Reading a Designed Interface, One Variant at a Time

The target is a thioesterase domain-containing protein from Flavobacteriaceae.

Target sequence: MFKKDPNLIVRGIEITSNHVKSVAKGYVFATARPINIGKTIQLWEIKITNEKNELICLSKLTTYTKKNRKQ

Starting binder sequence: SFLEIEVEIPLPGDFIKDLAMRVDKNGIIHIMALLDSDEPVDLDKLTMVFSQLTIPGRGLRLQFGNFTVDADFEVKLDDNGKYRLVIRFRIKLN

Predicted structure:
């Protein structure tokens, strides 16, 4: 069971990405940063870097929050 | 007392060998992954994994305000030989 408010469901509805550099082995580091947090629609930046702190991929993720209650 | 929440996410491949995640006080999700692939990793698949990790963090932040969450991660094989990411959150209740 989730926390005290189980009525909220969050879903990813869209992701767009720019692939900048390839990687096969080793560590990668990602941050997911909130760009705009609305009640219904949230926008996130996902940034992936390698061990040299070079950009691998930059993505924008849109999430949707809805109430799970009916009636 | 503690509340433990477990979330399981299917992984779209076997190129991730280790994974660590934390959510900081500003709501930024930090992820570190160890990759091991003979070919360049499909960045769409990698991004999909990281985006799925973003969704659970968002839900927890909404329900408990601005608290630090300790989370454990495990990558395991299911009965069909597919990789699954298991995330365990421990929340102290006061």
């Amino acid at each position: 069971m989730f926390k005290k408010d189980p009525n909220l469901i969050v879903r990813g509805i869209e992701i767009t990405s720019n692939h900048v550099k390839s990687v096969a082995k080793g560590y990668v580091f990602a941050t997911a940063r909130p760009i705009n947090i609305g009640k219904t629609i949230q926008l996130w930046e996902i940034k992936i870097t390698n061990e040299k702190n070079e950009l691998i991929c930059l993505s924008k993720l849109t999430t949707y929050t809805k109430k799970n209650r009916k009636q | 007392s503690f509340l433990e929440i477990e979330v399981e996410i299917p992984l779209p491949g076997d190129f991730i060998k280790d994974l660590a995640m934390r959510v900081d006080k500003n709501g930024i999700i930090h992820i570190m992954a160890l990759l091991d692939s003979d070919e360049p990793v499909d960045l769409d698949k990698l991004t999909m994994v990281f985006s799925q990790l973003t969704i659970p963090g968002r839900g927890l932040r909404l329900q408990f305000g601005n608290f630090t969450v300790d989370a454990d991660f495990e990558v395991k094989l299911d009965d069909n030989g597919k990789y699954r990411l298991v995330i365990r959150f421990r929340i102290k209740l006061n």

Every structure and every statement about binding below is a computed prediction, not a laboratory result.

The first variant joined I29L + L34P + I55N + Q63M. On the binder's third strand, Ile29 packed against target Ala32 and shared a backbone-to-backbone hydrogen bond with it, while Leu34 lay on Gly26 and Tyr27. On the binder's first helix, Ile55 covered Val10 and the Gln63 side chain hydrogen-bonded to the backbone of Asp5. The variant was predicted to bind much more weakly than the starting design, which remained the running best. The model gave no dependable placement for it, so new contacts cannot be read. Polar Asn55 facing Val10 may have contributed, but the four swaps cannot be separated.

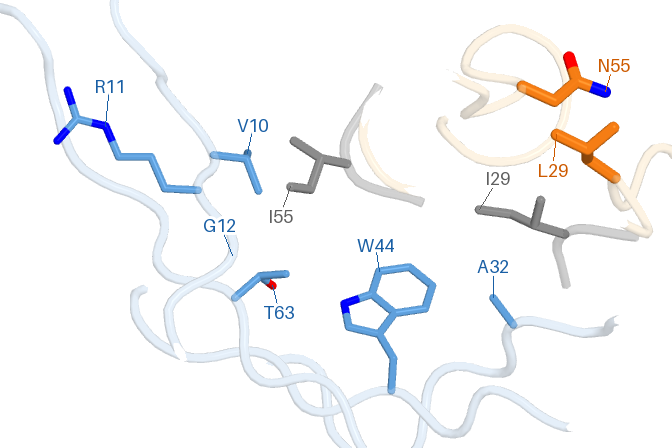
I29L and I55N laid onto the earlier design's pose, with old side chains in gray, new ones in orange and target residues, including Val10, Ala32 and Trp44, in blue. Each close-up shows one of several predicted models, with close polar atoms joined by dashes; the text follows the consensus of the predictions, so the two can differ.

Next came L3F + P40A + L46D + T54V. Leu3, on the first strand, had no steady target contact, and Pro40, in a loop, only grazed Ser22, Val23 and Ala24. On the helix, Leu46 packed on Ile48, and Thr54 touched Ala32, Trp44 and Leu61. A large loss of affinity was expected, and the running best was kept. The binding position was too uncertain to list contacts. One plausible factor is the negative charge of Asp46 where Leu46 had met greasy Ile48.

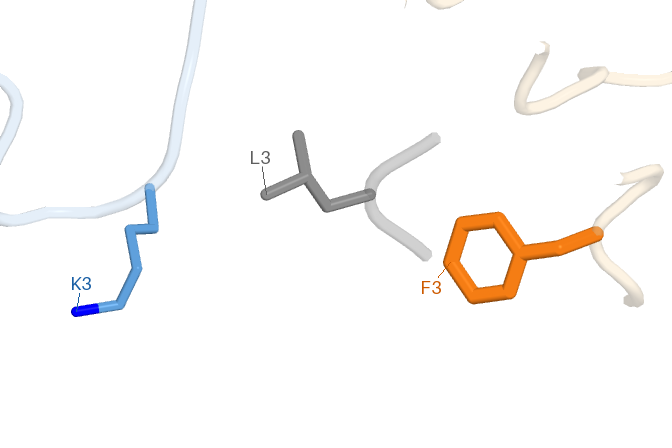
L3F laid onto the earlier design's pose, near target Lys3.

The third variant, I28L + I29V + L35Q, lay entirely on the binder's third strand. Ile28 packed on target Thr31 and Arg33, and Ile29 on Ala32. Leu35 sat against Val23 and Val28. The backbones of residues 29 and 35 also hydrogen-bonded to those of Ala32 and Gly26. This variant was predicted to bind far more weakly, leaving the running best in place. No trustworthy arrangement emerged from the model. Gln35 probably suits the two valines less well than leucine because it is polar, though its share of the loss is unknown.

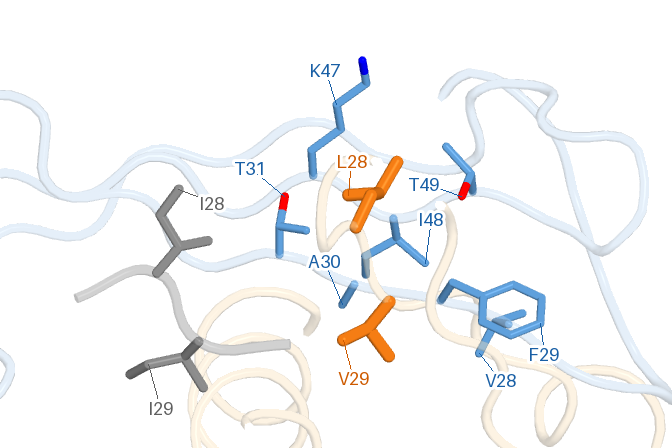
I28L and I29V laid onto the earlier design's pose, with target residues including Phe29, Ala30 and Thr31.

A33K + L34K + D36V followed. Ala33 paired with target Val28 through the backbone, Leu34 packed on Gly26 and Tyr27, and Asp36, in the loop after the strand, formed a salt bridge with Lys25. The combination was expected to reduce affinity severely, so the running best did not change. Its contacts could not be assigned with confidence. Val36 has no charge with which to answer Lys25, a likely part of the problem, but the two new lysines arrived at the same time.

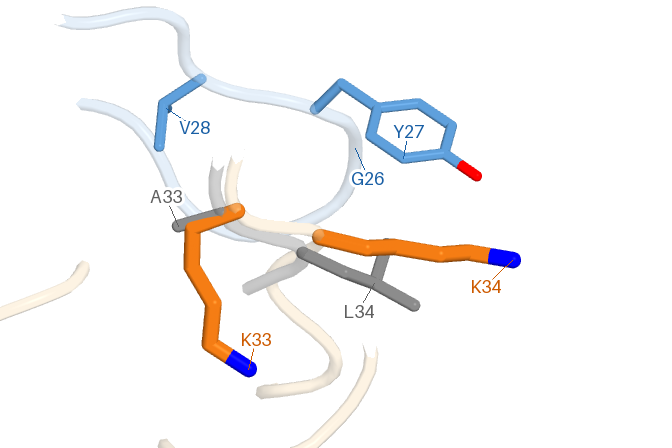
A33K and L34K, with target Gly26, Tyr27 and Val28.

The variant I31A + P40E + F64L touched three separate places. Ile31, in the third strand, hydrogen-bonded backbone to backbone with target Ala30; Pro40 brushed Ser22, Val23 and Ala24; Phe64, on the helix, had no steady contact. Predicted affinity was essentially unchanged, and the running best was retained. Ala31 kept the backbone bond, Glu40 packed on Ser22, and Leu64 still touched nothing steadily. Elsewhere, Val41 gained packing on Val23 while Ile28 lost Thr31. The preserved strand pairing probably helps explain the small effect, since that bond does not depend on the side chain.

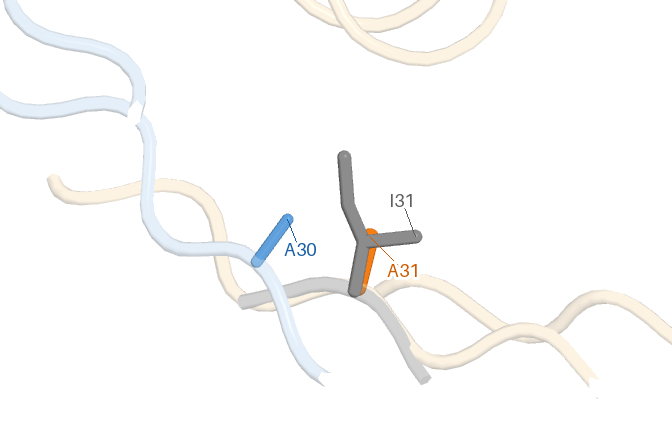
I31A beside target Ala30.

E39A + L46A + Q63S was tried next. Glu39, in the loop, made slight contact with target Ala24; Leu46 packed on Ile48; and the Gln63 side chain hydrogen-bonded to the backbone of Asp5. The variant was predicted to bind much more weakly and was not carried forward. The model could not place it reliably. Ala46 offers less nonpolar surface to Ile48, a possible cause, although no swap was tested alone here.

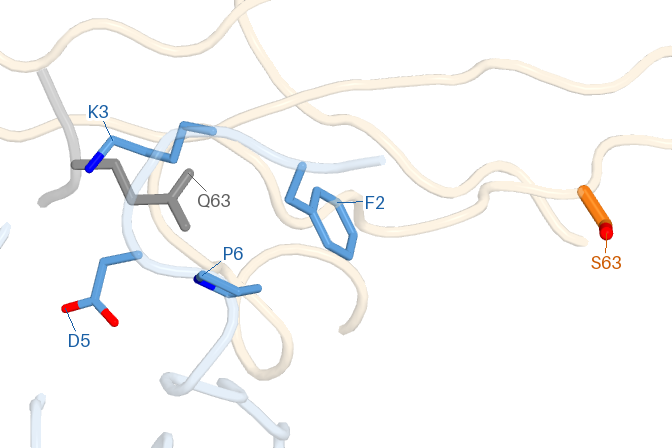
Q63S laid onto the earlier design's pose, with target Phe2, Lys3, Asp5 and Pro6.

In V41L + L43F + S51G, the changes ran from the loop into the helix. Val41 packed on target Ala24 and shared a backbone-to-backbone hydrogen bond with Val23, Leu43 packed on His19 and Ile56, and Ser51 touched Leu61. A steep drop in affinity was expected, and the running best stood. There was no secure pose from which to read contacts. Gly51 has no side chain to reach Leu61, which may have mattered, as may the larger ring at position 43.

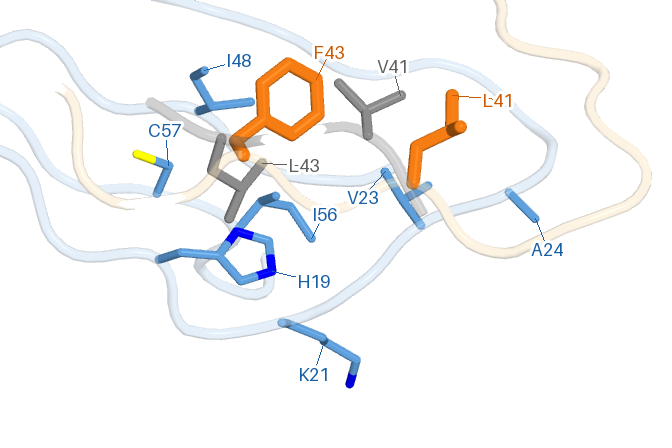
V41L and L43F, with target residues including His19, Val23 and Ile56.

V41L was then made alone, at the same loop residue contacting Val23 and Ala24. It was expected to leave affinity about the same, so the running best kept Val41. Leu41 retained the backbone bond to Val23 but not the packing on Ala24, which Ser37 now supplied. Leu43 lost Ile56 and Leu46 lost Ile48. Leucine is also nonpolar, which may be why it was tolerated. By itself, this swap does not account for the preceding variant's large loss.

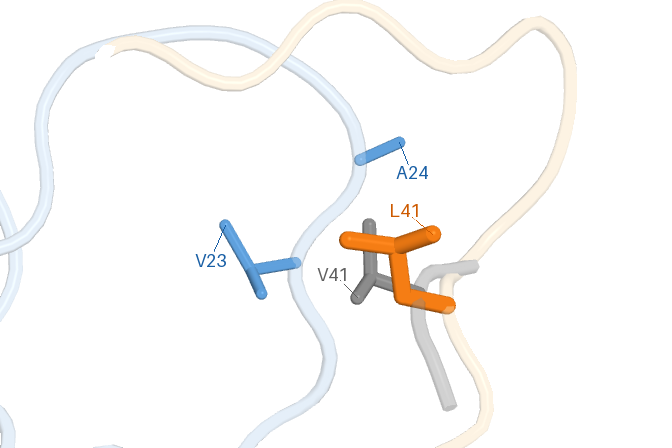
V41L beside target Val23 and Ala24.

M32K + R58Q + G59E came next. Met32, on the third strand, packed on target Tyr27 and Phe29. Arg58, on the helix, lay against Gln42 and Trp44, and neighboring Gly59 had no steady contact. The variant was predicted to bind more tightly and became the running best. Lys32 kept both aromatic neighbors, and Gln58 exchanged Gln42 for Val10 while holding Trp44. Glu59 packed on Val10, and its side chain hydrogen-bonded to that residue's backbone. His30 lost its packing on Thr31. The new contacts at Glu59 are a plausible source of the gain, but the credit belongs to the group.

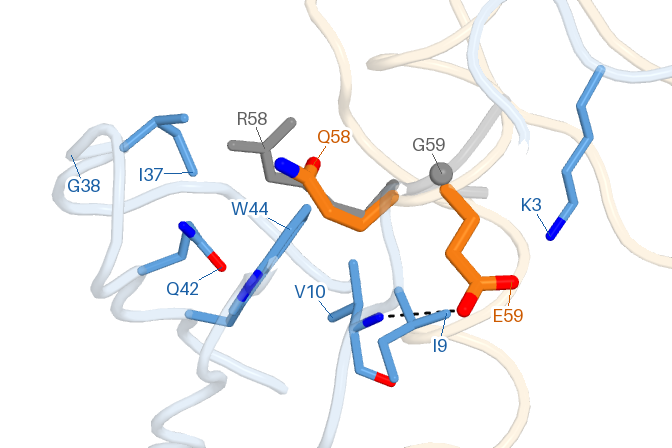
R58Q and G59E, with target residues including Val10, Gln42 and Trp44.

On this improved design, H30N + T54V + F64Y + I87A was tested. His30 only skimmed target Ala30 and Thr31, Thr54 touched Ala32, Trp44 and Leu61, and Phe64 packed on Phe2. Ile87, on the fifth strand, made no steady contact. The set was expected to enhance affinity, and all four swaps were carried forward. Asn30 formed a hydrogen bond to Thr31, Val54 kept Trp44 and Leu61, Tyr64 lightly met Lys4, and Ala87 remained without contact. Packing of Ile28 on Thr31 and Ile29 on Ala32 was lost. The hydrogen bond at Asn30 may have helped, though no swap was isolated.

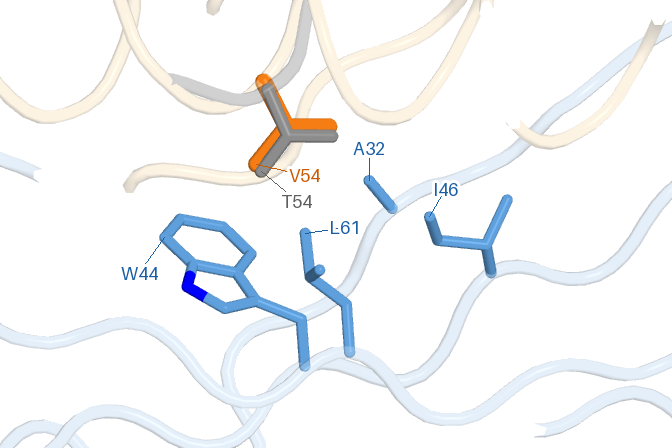
T54V, with target Ala32, Trp44, Ile46 and Leu61.

T47S was a single change on the helix, where Thr47 packed on target Ile15. Predicted binding was practically the same, and the running best retained threonine. Ser47 gave up Ile15 but hydrogen-bonded to Ser59, so a polar contact may have offset the lost packing.

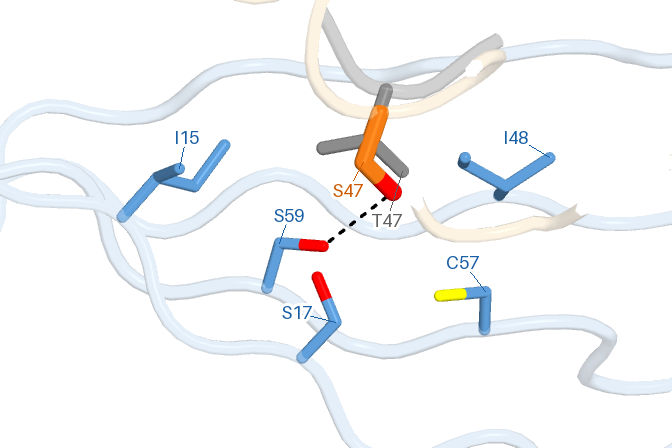
T47S, with target residues including Ile15 and Ser59.

The variant I29L + K32F + L34I + L43D altered three strand residues and one on the helix. Ile29 held its backbone bond to target Ala32, Lys32 packed on Tyr27 and Phe29, Leu34 on Gly26 and Tyr27, and Leu43 on His19, Ile56 and Cys57. Affinity was predicted to fall sharply, so the running best was unchanged. Leu29 kept the backbone bond, Phe32 kept only Phe29, Ile34 only Tyr27, and Asp43 only His19. Asn30 lost its bond to Thr31, while Ile31 gained Ala30 and Val54 gained Ile46. A charged Asp43 is probably a poor match for the nonpolar surface of Ile56, but the loss remains shared among four swaps.

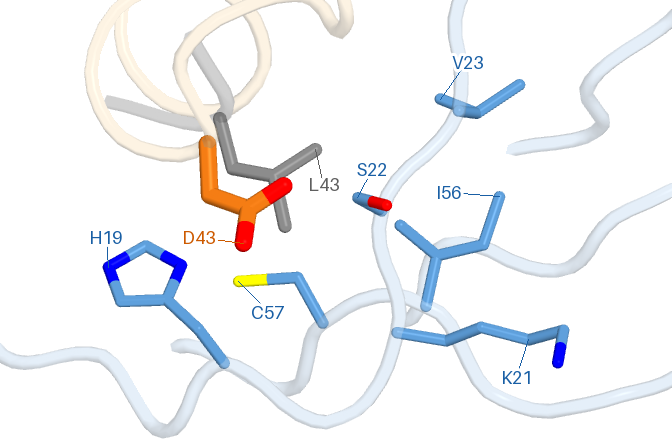
L43D, with target residues including His19, Ile56 and Cys57.

Q63N was made alone near the end of the helix, where Gln63 now only brushed target Lys4, Asp5 and Leu8. The variant was predicted to bind more tightly and became the running best. Asn63 packed on Pro6 and Leu8, and its side chain hydrogen-bonded to the backbones of Asn7 and Leu8. Val54 regained Ala32, while Leu43 lost Cys57. The shorter amide side chain seems better sized for this stretch of the target, and here the gain can be assigned to one swap.

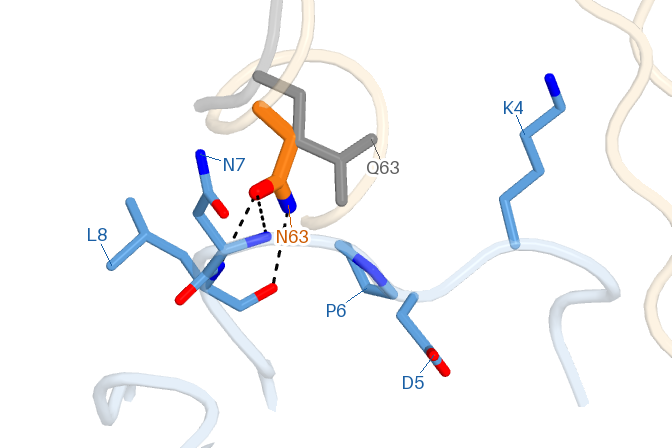
Q63N, with target residues including Pro6, Asn7 and Leu8.

E8P + N30D + A33L + L35F followed. Glu8, on the first strand, had no steady contact; Asn30 hydrogen-bonded to target Thr31; Ala33 paired with Val28 through the backbone; and Leu35 packed on Val23 and Val28 while its backbone bonded to Gly26. Much weaker binding was predicted, and the running best was kept. Yet Asp30, Leu33 and Phe35 retained the listed contacts, and Pro8 still had none. Binder Asp18 gained packing and a hydrogen bond at Tyr27, while Leu43 lost Ile56. These contacts do not explain so large a drop.

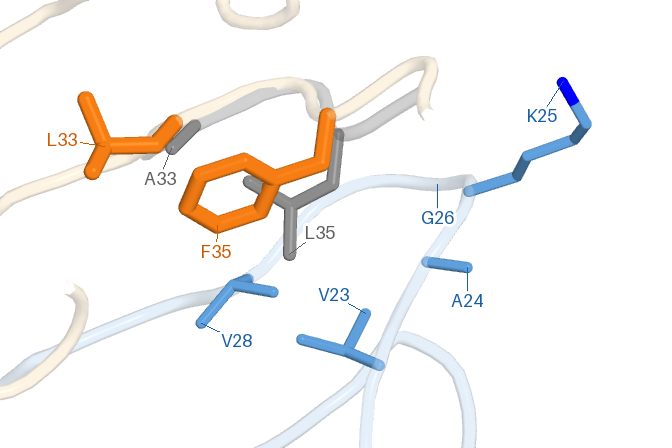
A33L and L35F, with target residues including Val23, Gly26 and Val28.

L93I changed a loop residue near the binder's end that had no steady target contact. Predicted affinity held level, and the running best kept leucine. Ile93 also made no steady contact, consistent with a similar nonpolar side chain away from the interface.

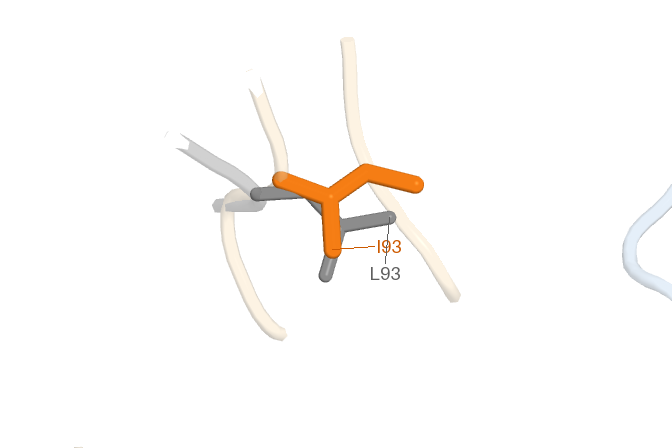
L93I, with no target residue close enough to be drawn.

The variant I5H + V54I + I55T + Q58L combined a first-strand residue without steady contact, Ile5, with three helix residues. Val54 packed on target Ala32, Trp44 and Leu61, Ile55 on Val10, and Gln58 on Val10 and Trp44. The variant was predicted to bind more weakly, so the running best stood. His5 still made no contact. Ile54 traded Trp44 for Ile46, Thr55 touched Val10 and Arg11, and Leu58 added Gln42, while Thr47 lost Ile15. Thr55 is more polar than isoleucine, perhaps a drawback beside Val10, but the contacts do not settle the cause.

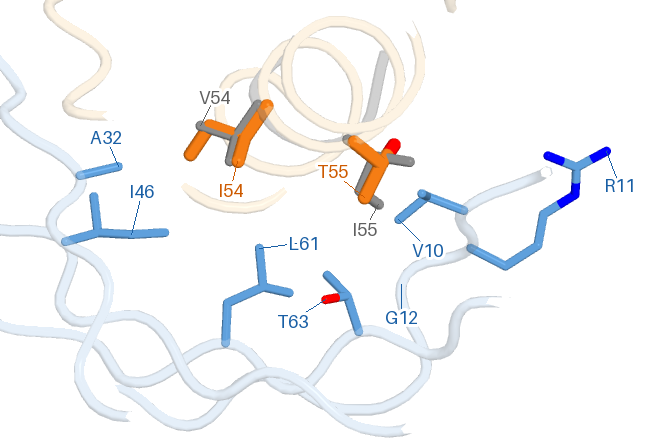
V54I and I55T, with target residues including Val10, Ala32 and Ile46.

The overall best was therefore the design carrying M32K + R58Q + G59E + H30N + T54V + F64Y + I87A + Q63N. It is predicted to bind far more tightly than the starting design.

Final binder sequence: SFLEIEVEIPLPGDFIKDLAMRVDKNGIINIKALLDSDEPVDLDKLTMVFSQLVIPGQELRLNYGNFTVDADFEVKLDDNGKYRLVARFRIKLN

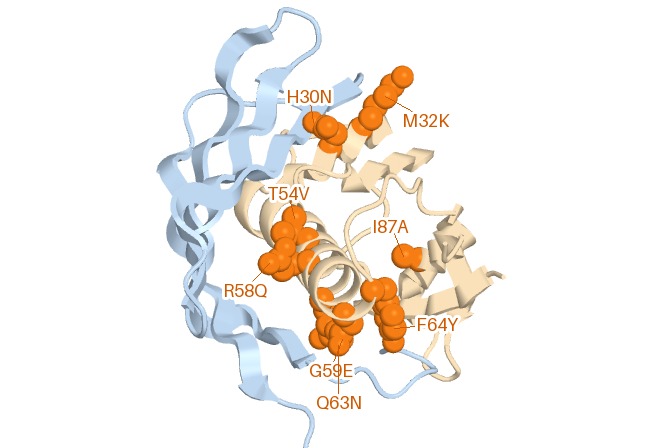
The whole final complex, with the target pale blue, the binder pale orange, and the side chains that differ from the start shown as orange spheres.

For this target, the predictions favor a binder strand whose backbone pairs with the stretch from Gly26 to Ala32, through binder residues 29, 31, 33 and 35. Nonpolar side chains at 28, 29, 34 and 35 accompany that pairing in the best design. Every group containing a swap at one of these four positions fared much worse, even when the new residue was also nonpolar, so caution is sensible there, though no single swap was isolated. Asp36 and Asp38 suit Lys25 by charge, and losing Asp36 is a risk.

On the helix, nonpolar residues at 43 and 55 suit Ile56 and Val10, respectively; polar replacements there appeared only in losing groups. Val54 works in the best design beside Ala32, Trp44 and Leu61, but its own effect is unresolved. Gln58 and Glu59 belong to a favorable set near Val10. The clearest single lesson is Asn63, whose small polar side chain reaches the backbones of Asn7 and Leu8. Modest swaps at 41 and 47 were tolerated when made alone. What to avoid, as far as these predictions show, is disturbing several strand contacts at once or placing charge against the target's nonpolar patches.